# Reshaping a nanobody against an archaeal helix-turn-helix protein

The target was an HTH iclR-type domain-containing protein from Methanosarcina mazei, possibly just one domain of it.

Target sequence: MPVFEPKYTEDDFEKVLKNCCLCTIGYITKKVGCSRKTTETYLNKMLKDGKVTKIEVDEGQSHVWALMD

Starting nanobody: DVQLVESGGGLVQAGGSLRVSCAASGRTSSIYMMGWFRQAPGKEREFVAAIILSVGTAYYADSVKGRFTISRDSAKNTVYLQMNSLKPEDTAVYYCAAIELKPTIIVNKAEQYAYWGQGTQVTVSS

In silico complex, binder last:
């Protein structure tokens, strides 16, 4: 199985979240320069780890992300 | 713990304006969002508006957008709901509510709010 070095880290996403305070997934994706799926993967892991907050107006509707700290 | 106390309710004619207030006391440093729900007789409690205390970002139900404004005074831990262009359909008990910071927040769901006030009656006559 080939060994891959990750192109992105959680720090890349944390830096963006610090600057925008409340960020859409599209904004984060654009600023990091990755795919939307990559952003979702990192944000969902950070959510499970308690590092970010996800805010939705209605269940499954438009949402923004913020650092927990 | 956190206590929420509403004030400012009353009787107003259609087309008029009213401001209700909610003062938070106790361990308010844990509060992330505050908001307003309302309940008319025989109806379910419905979301009206909410605000993130730290940054002032506000959310509104579609039925009140453009007519209602939520604001905060973080120094007093008080939120306000300015209600303009009032309609008889706005008649309800208005409840203040608060959310502590947590991983997922769905702003318009009452179940997301840990603290509730006793409510203040707003009556809009024709």
């Amino acid at each position: 199985m080939p060994v891959f070095e990750p192109k992105y880290t959680e720090d890349d996403f944390e830096k963006v979240l610090k600057n925008c305070c409340l960020c859409t997934i599209g904004y984060i994706t654009k600023k990091v320069g990755c795919s939307r799926k990559t952003t979702e993967t990192y944000l969902n892991k950070m959510l499970k780890d308690g590092k970010v907050t996800k805010i939705e107006v209605d269940e499954g509707q438009s949402h923004v992300w913020a650092l927990m700290d | 713990d956190v206590q929420l106390v509403e004030s400012g309710g009353g009787l107003v004619q259609a087309g008029g304006s009213l401001r209700v207030s909610c003062a938070a006391s106790g361990r308010t440093s844990s509060i992330y969002m505050m908001g307003w729900f309302r309940q008319a007789p025989g109806k379910e409690r419905e979301f009206v508006a909410a605000i993130i205390l730290s940054v002032g970002t506000a959310y509104y139900a579609d039925s009140v957008k453009g007519r209602f404004t939520i604001s905060r005074d973080s120094a007093k831990n008080t939120v306000y709901l300015q209600m303009n262009s009032l309609k008889p359909e706005d008649t309800a008990v208005y409840y203040c509510a608060a959310i502590e910071l947590k991983p997922t927040i769905i702003v318009n769901k009452a179940e997301q709010y840990a603290y509730w006030g006793q409510g203040t009656q707003v009556t809009v006559s024709s």

Numbering runs sequentially along each chain, without an antibody scheme. All structures and outcomes here were computed, and none was measured.

The nanobody's CDR3 lay along a target strand. Its Pro103, Ile105, Val107 and Asn108 made backbone hydrogen bonds to the target's Lys54, Glu56 and Val57, while its Leu101 and Pro103 rested on the target's Met68. From CDR1, Tyr32 touched the target's Ile55. From CDR2, Ile52, Val55 and Thr57 gathered around the target's Leu22, and Tyr59 met the target's Val57.

Each round changed the baseline, the best nanobody so far.

## Round 1: I52Y, Y59Q, I105Y

Together, I52Y, Y59Q and I105Y were predicted to be very harmful. The complex could not be modelled with confidence, leaving no new contacts to read. Tyrosines may have been too bulky beside the target's Leu22 or along its strand.

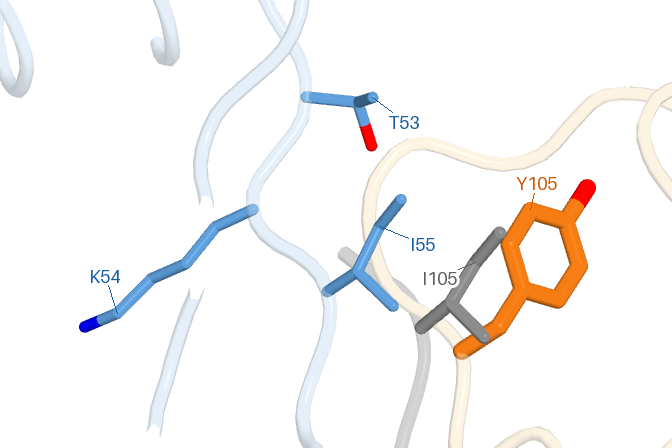
I105Y near the target's Thr53, Lys54 and Ile55, with the old side chain gray, the new one orange and target residues blue. Throughout, dashed lines are the polar contacts of just the one model drawn; the text counts only contacts that most of the models share.

## Round 2: L101M, I106T, N108Y

L101M, I106T and N108Y were predicted to be very helpful, and all three entered the baseline. The nanobody's Asn108 had hydrogen-bonded to the target's Val57 and Asp58. Tyr108 instead bonded to the target's Glu56 and lay across the stretch from there to Glu59.

The nanobody's Ile106 had touched the target's Asp58 and Glu59, whereas Thr106 sat against Glu56. Met101 kept the target's Met68 but left Thr53. A broad ring and small polar side chains plausibly suit this acidic patch, though no single change could be credited.

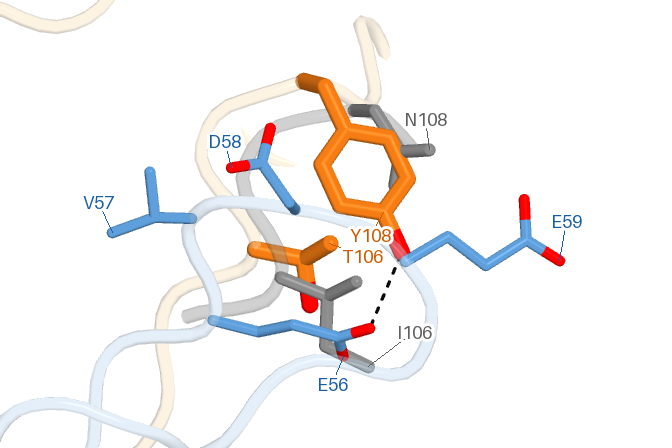
N108Y and I106T beside the target's Glu56, Val57, Asp58 and Glu59.

## Round 3: I52V, T57V, I105V

The prediction for I52V, T57V and I105V was harmful. Both new CDR2 valines still reached the target's Leu22. The nanobody's Ile105 now lay against the target's Thr53 and Ile55, and the shorter valine kept only Ile55, alongside its backbone bonds. That thinner coverage may have contributed.

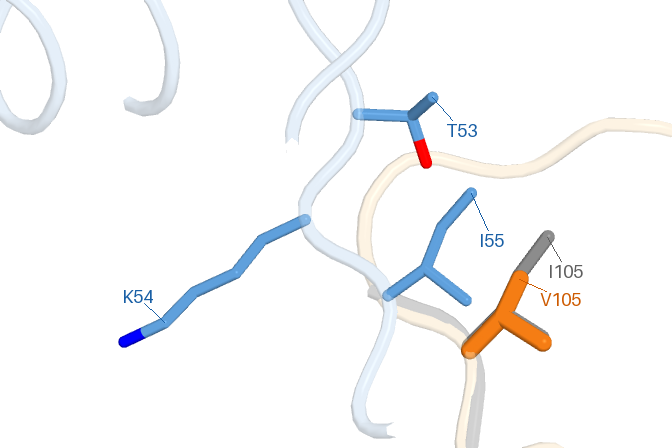
I105V beside the target's Thr53, Lys54 and Ile55.

## Round 4: T57L, I105W

Pairing T57L with I105W was predicted to be very harmful. The nanobody's Leu57 stayed on the target's Leu22, and its Trp105 even added a hydrogen bond to the target's Thr53. However, the nanobody's Tyr32 lost the target's Ile55, perhaps crowded out by the large indole.

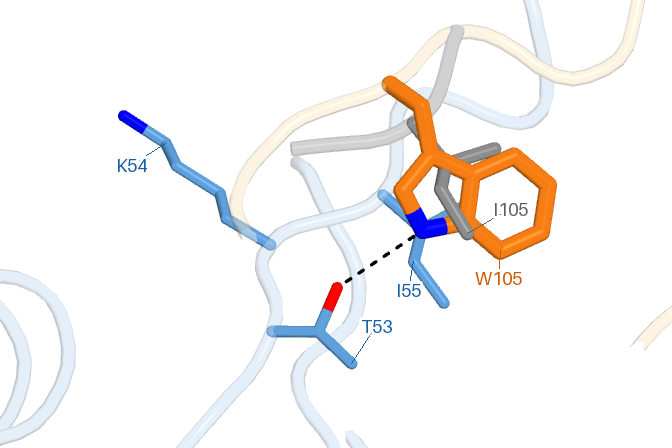
I105W beside the target's Thr53, Lys54 and Ile55.

## Round 5: T57V, Y59F, Y108V

T57V, Y59F and Y108V came out as harmful in the prediction. The CDR2 replacements kept their partners. The nanobody's Val108 gained a backbone bond to the target's Val57 but gave up tyrosine's contacts with Glu56 and Glu59. Extra bonds from neighbouring CDR3 residues apparently did not compensate.

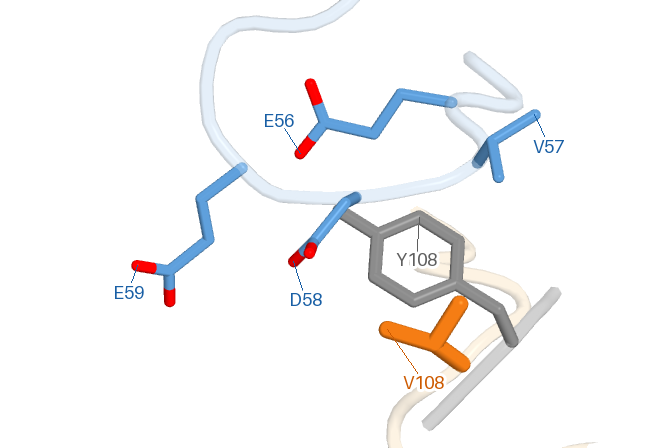
Y108V beside the target's Glu56, Val57, Asp58 and Glu59.

## Round 6: Y59R, I105V, Y108Q

Combining Y59R, I105V and Y108Q was predicted to be highly harmful. No reliable pose emerged. Two nanobody rings that had touched the target's Val57 became flexible polar chains, which might cover it poorly, but the cause remained uncertain.

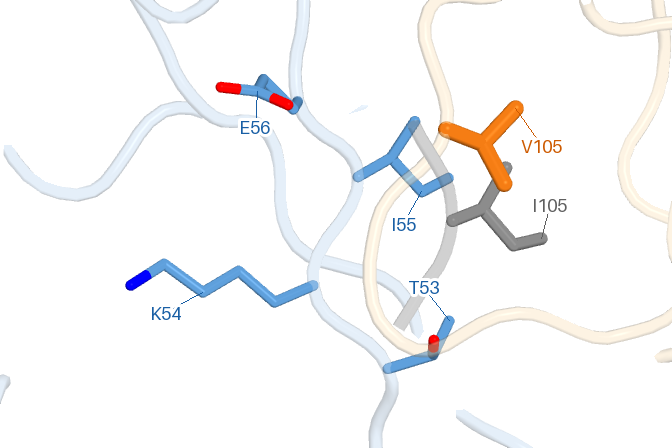
I105V near the target's Thr53, Lys54, Ile55 and Glu56.

## Round 7: K102H, I105W

K102H with I105W was predicted to be very harmful. The nanobody's His102 preserved the backbone bond to the target's Thr53. As in round 4, Trp105 bonded to that threonine while the nanobody's Tyr32 lost the target's Ile55, strengthening the suspicion of crowding. The nanobody's Pro103 also slipped off the target's Met68.

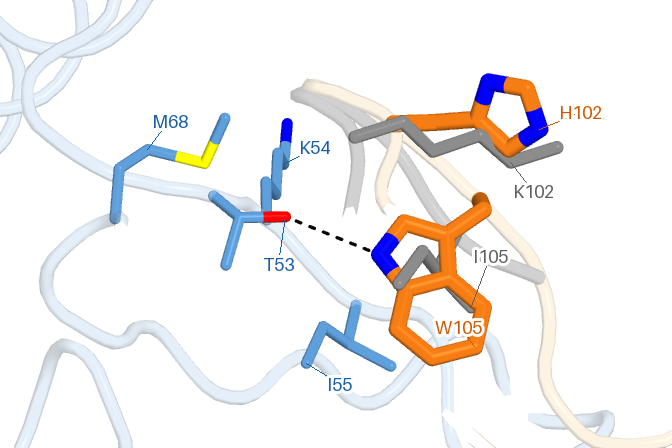
I105W and K102H with the target's Thr53, Lys54, Ile55 and Met68.

## Round 8: K102S, Y108N

For K102S and Y108N, the predicted effect was strongly harmful. The nanobody's Ser102 kept the backbone bond to the target's Thr53. Its Asn108 bonded to the target's Val57 and Asp58 but lay against only Asp58, suggesting that these bonds could not replace tyrosine's broad coverage.

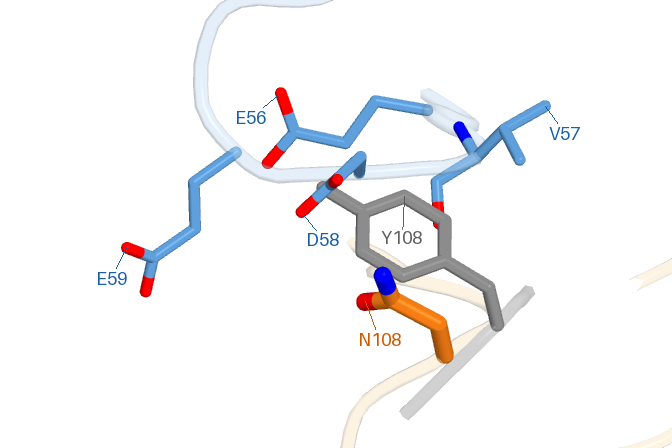
Y108N beside the target's Glu56, Val57, Asp58 and Glu59.

## Round 9: T57M, P103Y, T106H

T57M, P103Y and T106H were predicted to be very harmful as a set. The nanobody's placement became too uncertain to interpret. Its Pro103 had rested on the target's Met68, and removing proline's backbone constraint may have loosened CDR3, though all three side chains also grew.

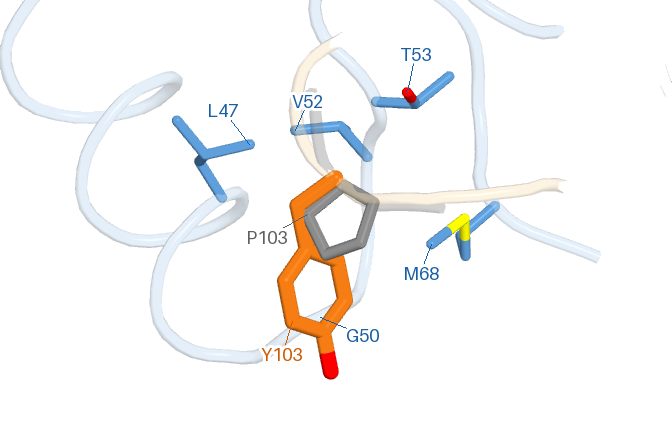
P103Y near the target's Leu47, Gly50, Val52, Thr53 and Met68.

## Round 10: Y59I, P103L, Y108F

Y59I, P103L and Y108F were predicted to be harmful. The nanobody's Phe108 covered the same patch as tyrosine but had no hydroxyl for the target's Glu56. Its Leu103 added contact with the target's Gly50, and its Ile59 with the target's Ile55. Meanwhile, the nanobody's Ile52 and Thr57 left the target's Leu22, so the missing hydroxyl was only one possible cause.

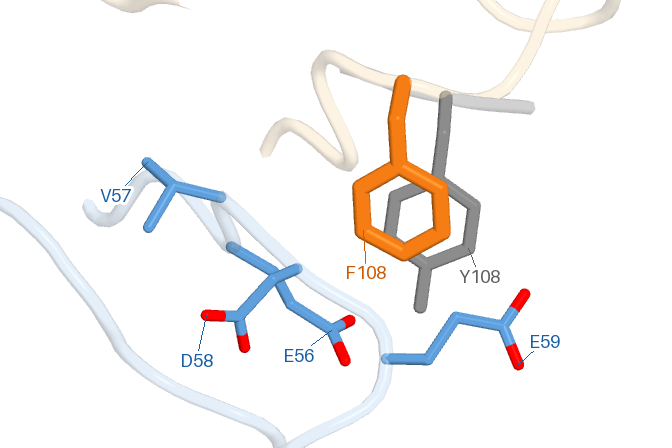
Y108F beside the target's Glu56, Val57, Asp58 and Glu59.

## Round 11: P103G, I105V

The prediction marked P103G plus I105V as very harmful. Their backbone bonds survived, but the nanobody's Gly103 lost the target's Met68, and its Val105 lost the target's Ile55. The nanobody's Tyr32 moved to the target's Thr53, while its Ile52 and Thr57 left the target's Leu22. Strand pairing alone seemed insufficient to hold the arrangement.

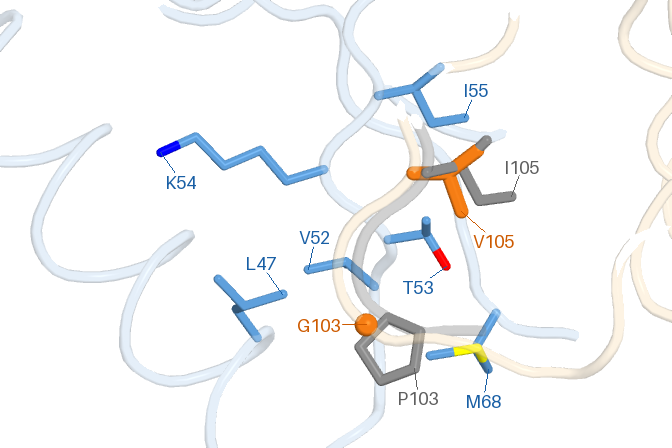
I105V and P103G with the target's Leu47, Val52, Thr53, Lys54, Ile55 and Met68.

## Round 12: P103H, I105Y

P103H and I105Y were also predicted to be very harmful. No trustworthy structure resulted. Both changes put aromatic rings into the CDR3 segment that paired with the target's Lys54 and Glu56, where they may have been hard to accommodate.

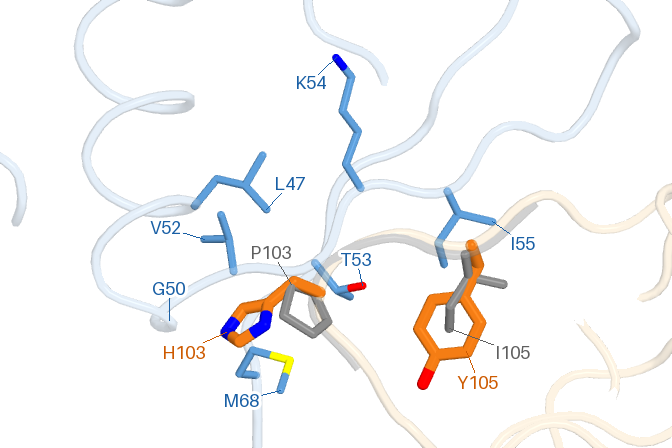
P103H and I105Y near the target's Val52, Thr53, Lys54, Ile55 and Met68.

## Round 13: Y32H, Y59F, Y108I

Y32H, Y59F and Y108I had a strongly harmful predicted effect. The whole pose shifted. The nanobody's His32 left the target's Ile55 and only grazed Cys21 and Leu22, while its Ile108 moved from the acidic patch to the target's Ile55. Its Phe59 found additional partners, but its Met101 lost the target's Met68. Those new contacts were apparently a poor trade.

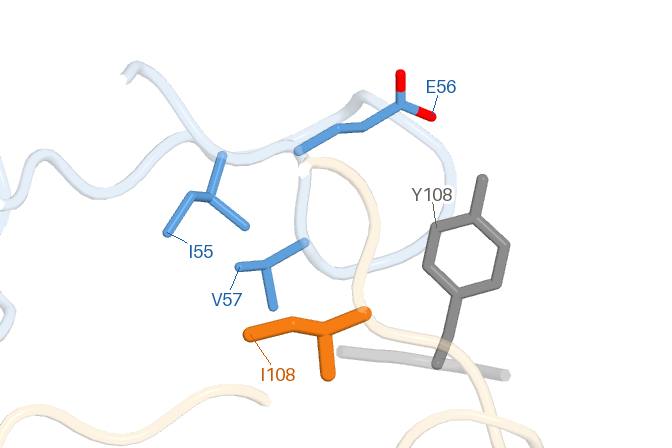
Y108I with the target's Ile55, Glu56 and Val57, the old binder overlaid on the new pose.

## Round 14: M101L, P103G, Y108N

M101L, P103G and Y108N were predicted to be harmful. The nanobody's Leu101 added contact with the target's Thr53 and Asp69, but its Gly103 lost the target's Met68. Its Asn108 again exchanged ring coverage for hydrogen bonds, and its Ile105 and Val107 lost the target's Ile55 and Val57, respectively. Reduced nonpolar contact was a plausible cause.

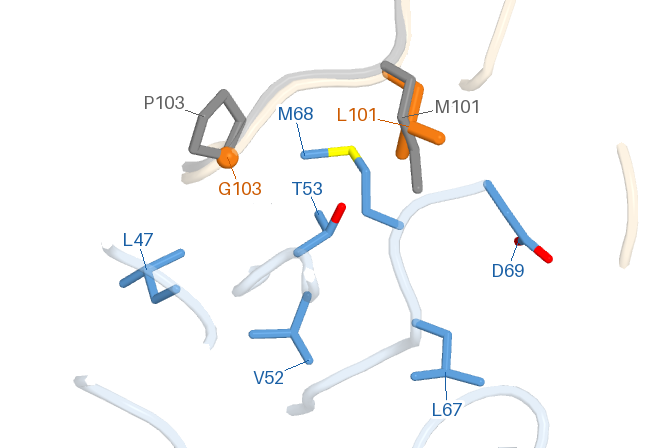
P103G and M101L with the target's Leu47, Val52, Thr53, Leu67, Met68 and Asp69.

## Round 15: Y32L, V55T, P103Y

Taken together, Y32L, V55T and P103Y were predicted to be very harmful. The binding geometry was left unresolved. The nanobody's Val55 had only skimmed the target's Cys21 and Leu22, so its Tyr32 and Pro103 seemed likelier losses, especially as round 9 also carried P103Y.

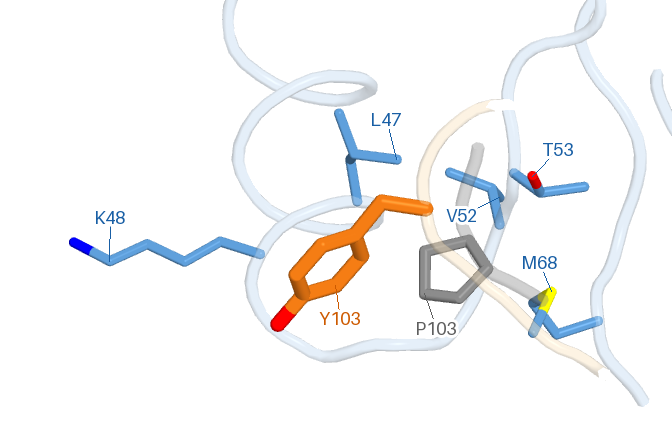
P103Y near the target's Leu47, Lys48, Val52, Thr53 and Met68.

## Round 16: T57S, K102L

T57S and K102L were predicted to be harmless, with no clear gain, so the baseline stayed. The nanobody's Ser57 hardly reached the target's Leu22, but its Val55 settled against that leucine, perhaps compensating. Its Leu102 kept the bond to the target's Thr53, which used the backbone and needed no lysine.

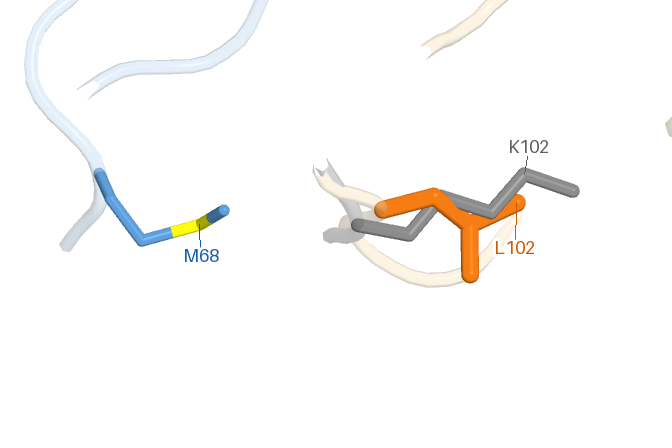
K102L near the target's Met68.

## Round 17: K102Q, V107L

K102Q with V107L was predicted to be helpful, and both joined the baseline. The nanobody's Val107 had lain against the target's Val57. The longer Leu107 reached the target's Ile55 too, while keeping its backbone bond to Glu56. The nanobody's Gln102 retained the bond to the target's Thr53, and its Met101 gained the target's Asp69. Bridging neighbouring hydrophobic side chains was a likely benefit, although V107L was never tested alone.

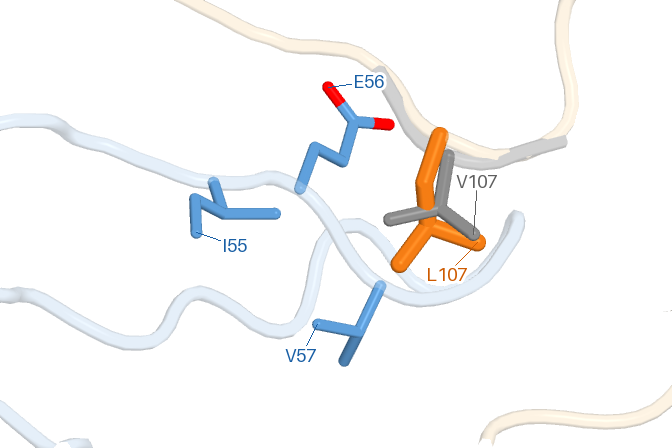
V107L beside the target's Ile55, Glu56 and Val57.

## The resulting design

The best design came from round 17 and carried L101M, K102Q, I106T, V107L and N108Y, all in CDR3. It was predicted to be a large improvement on the start, with a confidently modelled interface.

Final nanobody: DVQLVESGGGLVQAGGSLRVSCAASGRTSSIYMMGWFRQAPGKEREFVAAIILSVGTAYYADSVKGRFTISRDSAKNTVYLQMNSLKPEDTAVYYCAAIEMQPTITLYKAEQYAYWGQGTQVTVSS

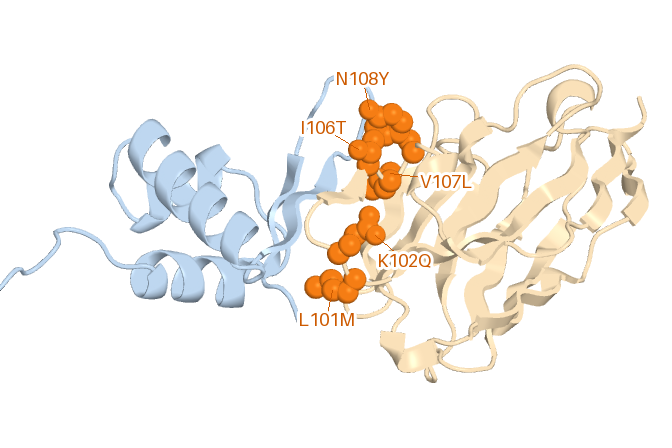
The whole final complex, with the target pale blue, the binder pale orange and side chains that differ from the start as orange spheres.

## What this target wants

The predictions favored a CDR3 paired backbone to backbone with the target's Lys54 and Glu56, supported by fitted side chains. On the nanobody, that meant rigid Pro103 and nonpolar Met101 against the target's Met68, medium-sized Ile105 over its Thr53 and Ile55, and Leu107 bridging its Ile55 and Val57. The acidic stretch from Glu56 to Glu59 was best met by the ring and hydroxyl of the nanobody's Tyr108, with small, polar Thr106 nearby.

Outside CDR3, the predictions favored keeping the nanobody's Tyr32 on the target's Ile55, its Tyr59 on the target's Val57, and compact CDR2 side chains around the target's Leu22. Nanobody position 102 bonded through its backbone and accepted glutamine or leucine.

Changes always came in groups, so individual blame remained an inference. Still, the predictions argued against aromatics or valine at nanobody position 105, against replacing its Pro103 or Tyr108, and against trading side-chain coverage for extra hydrogen bonds.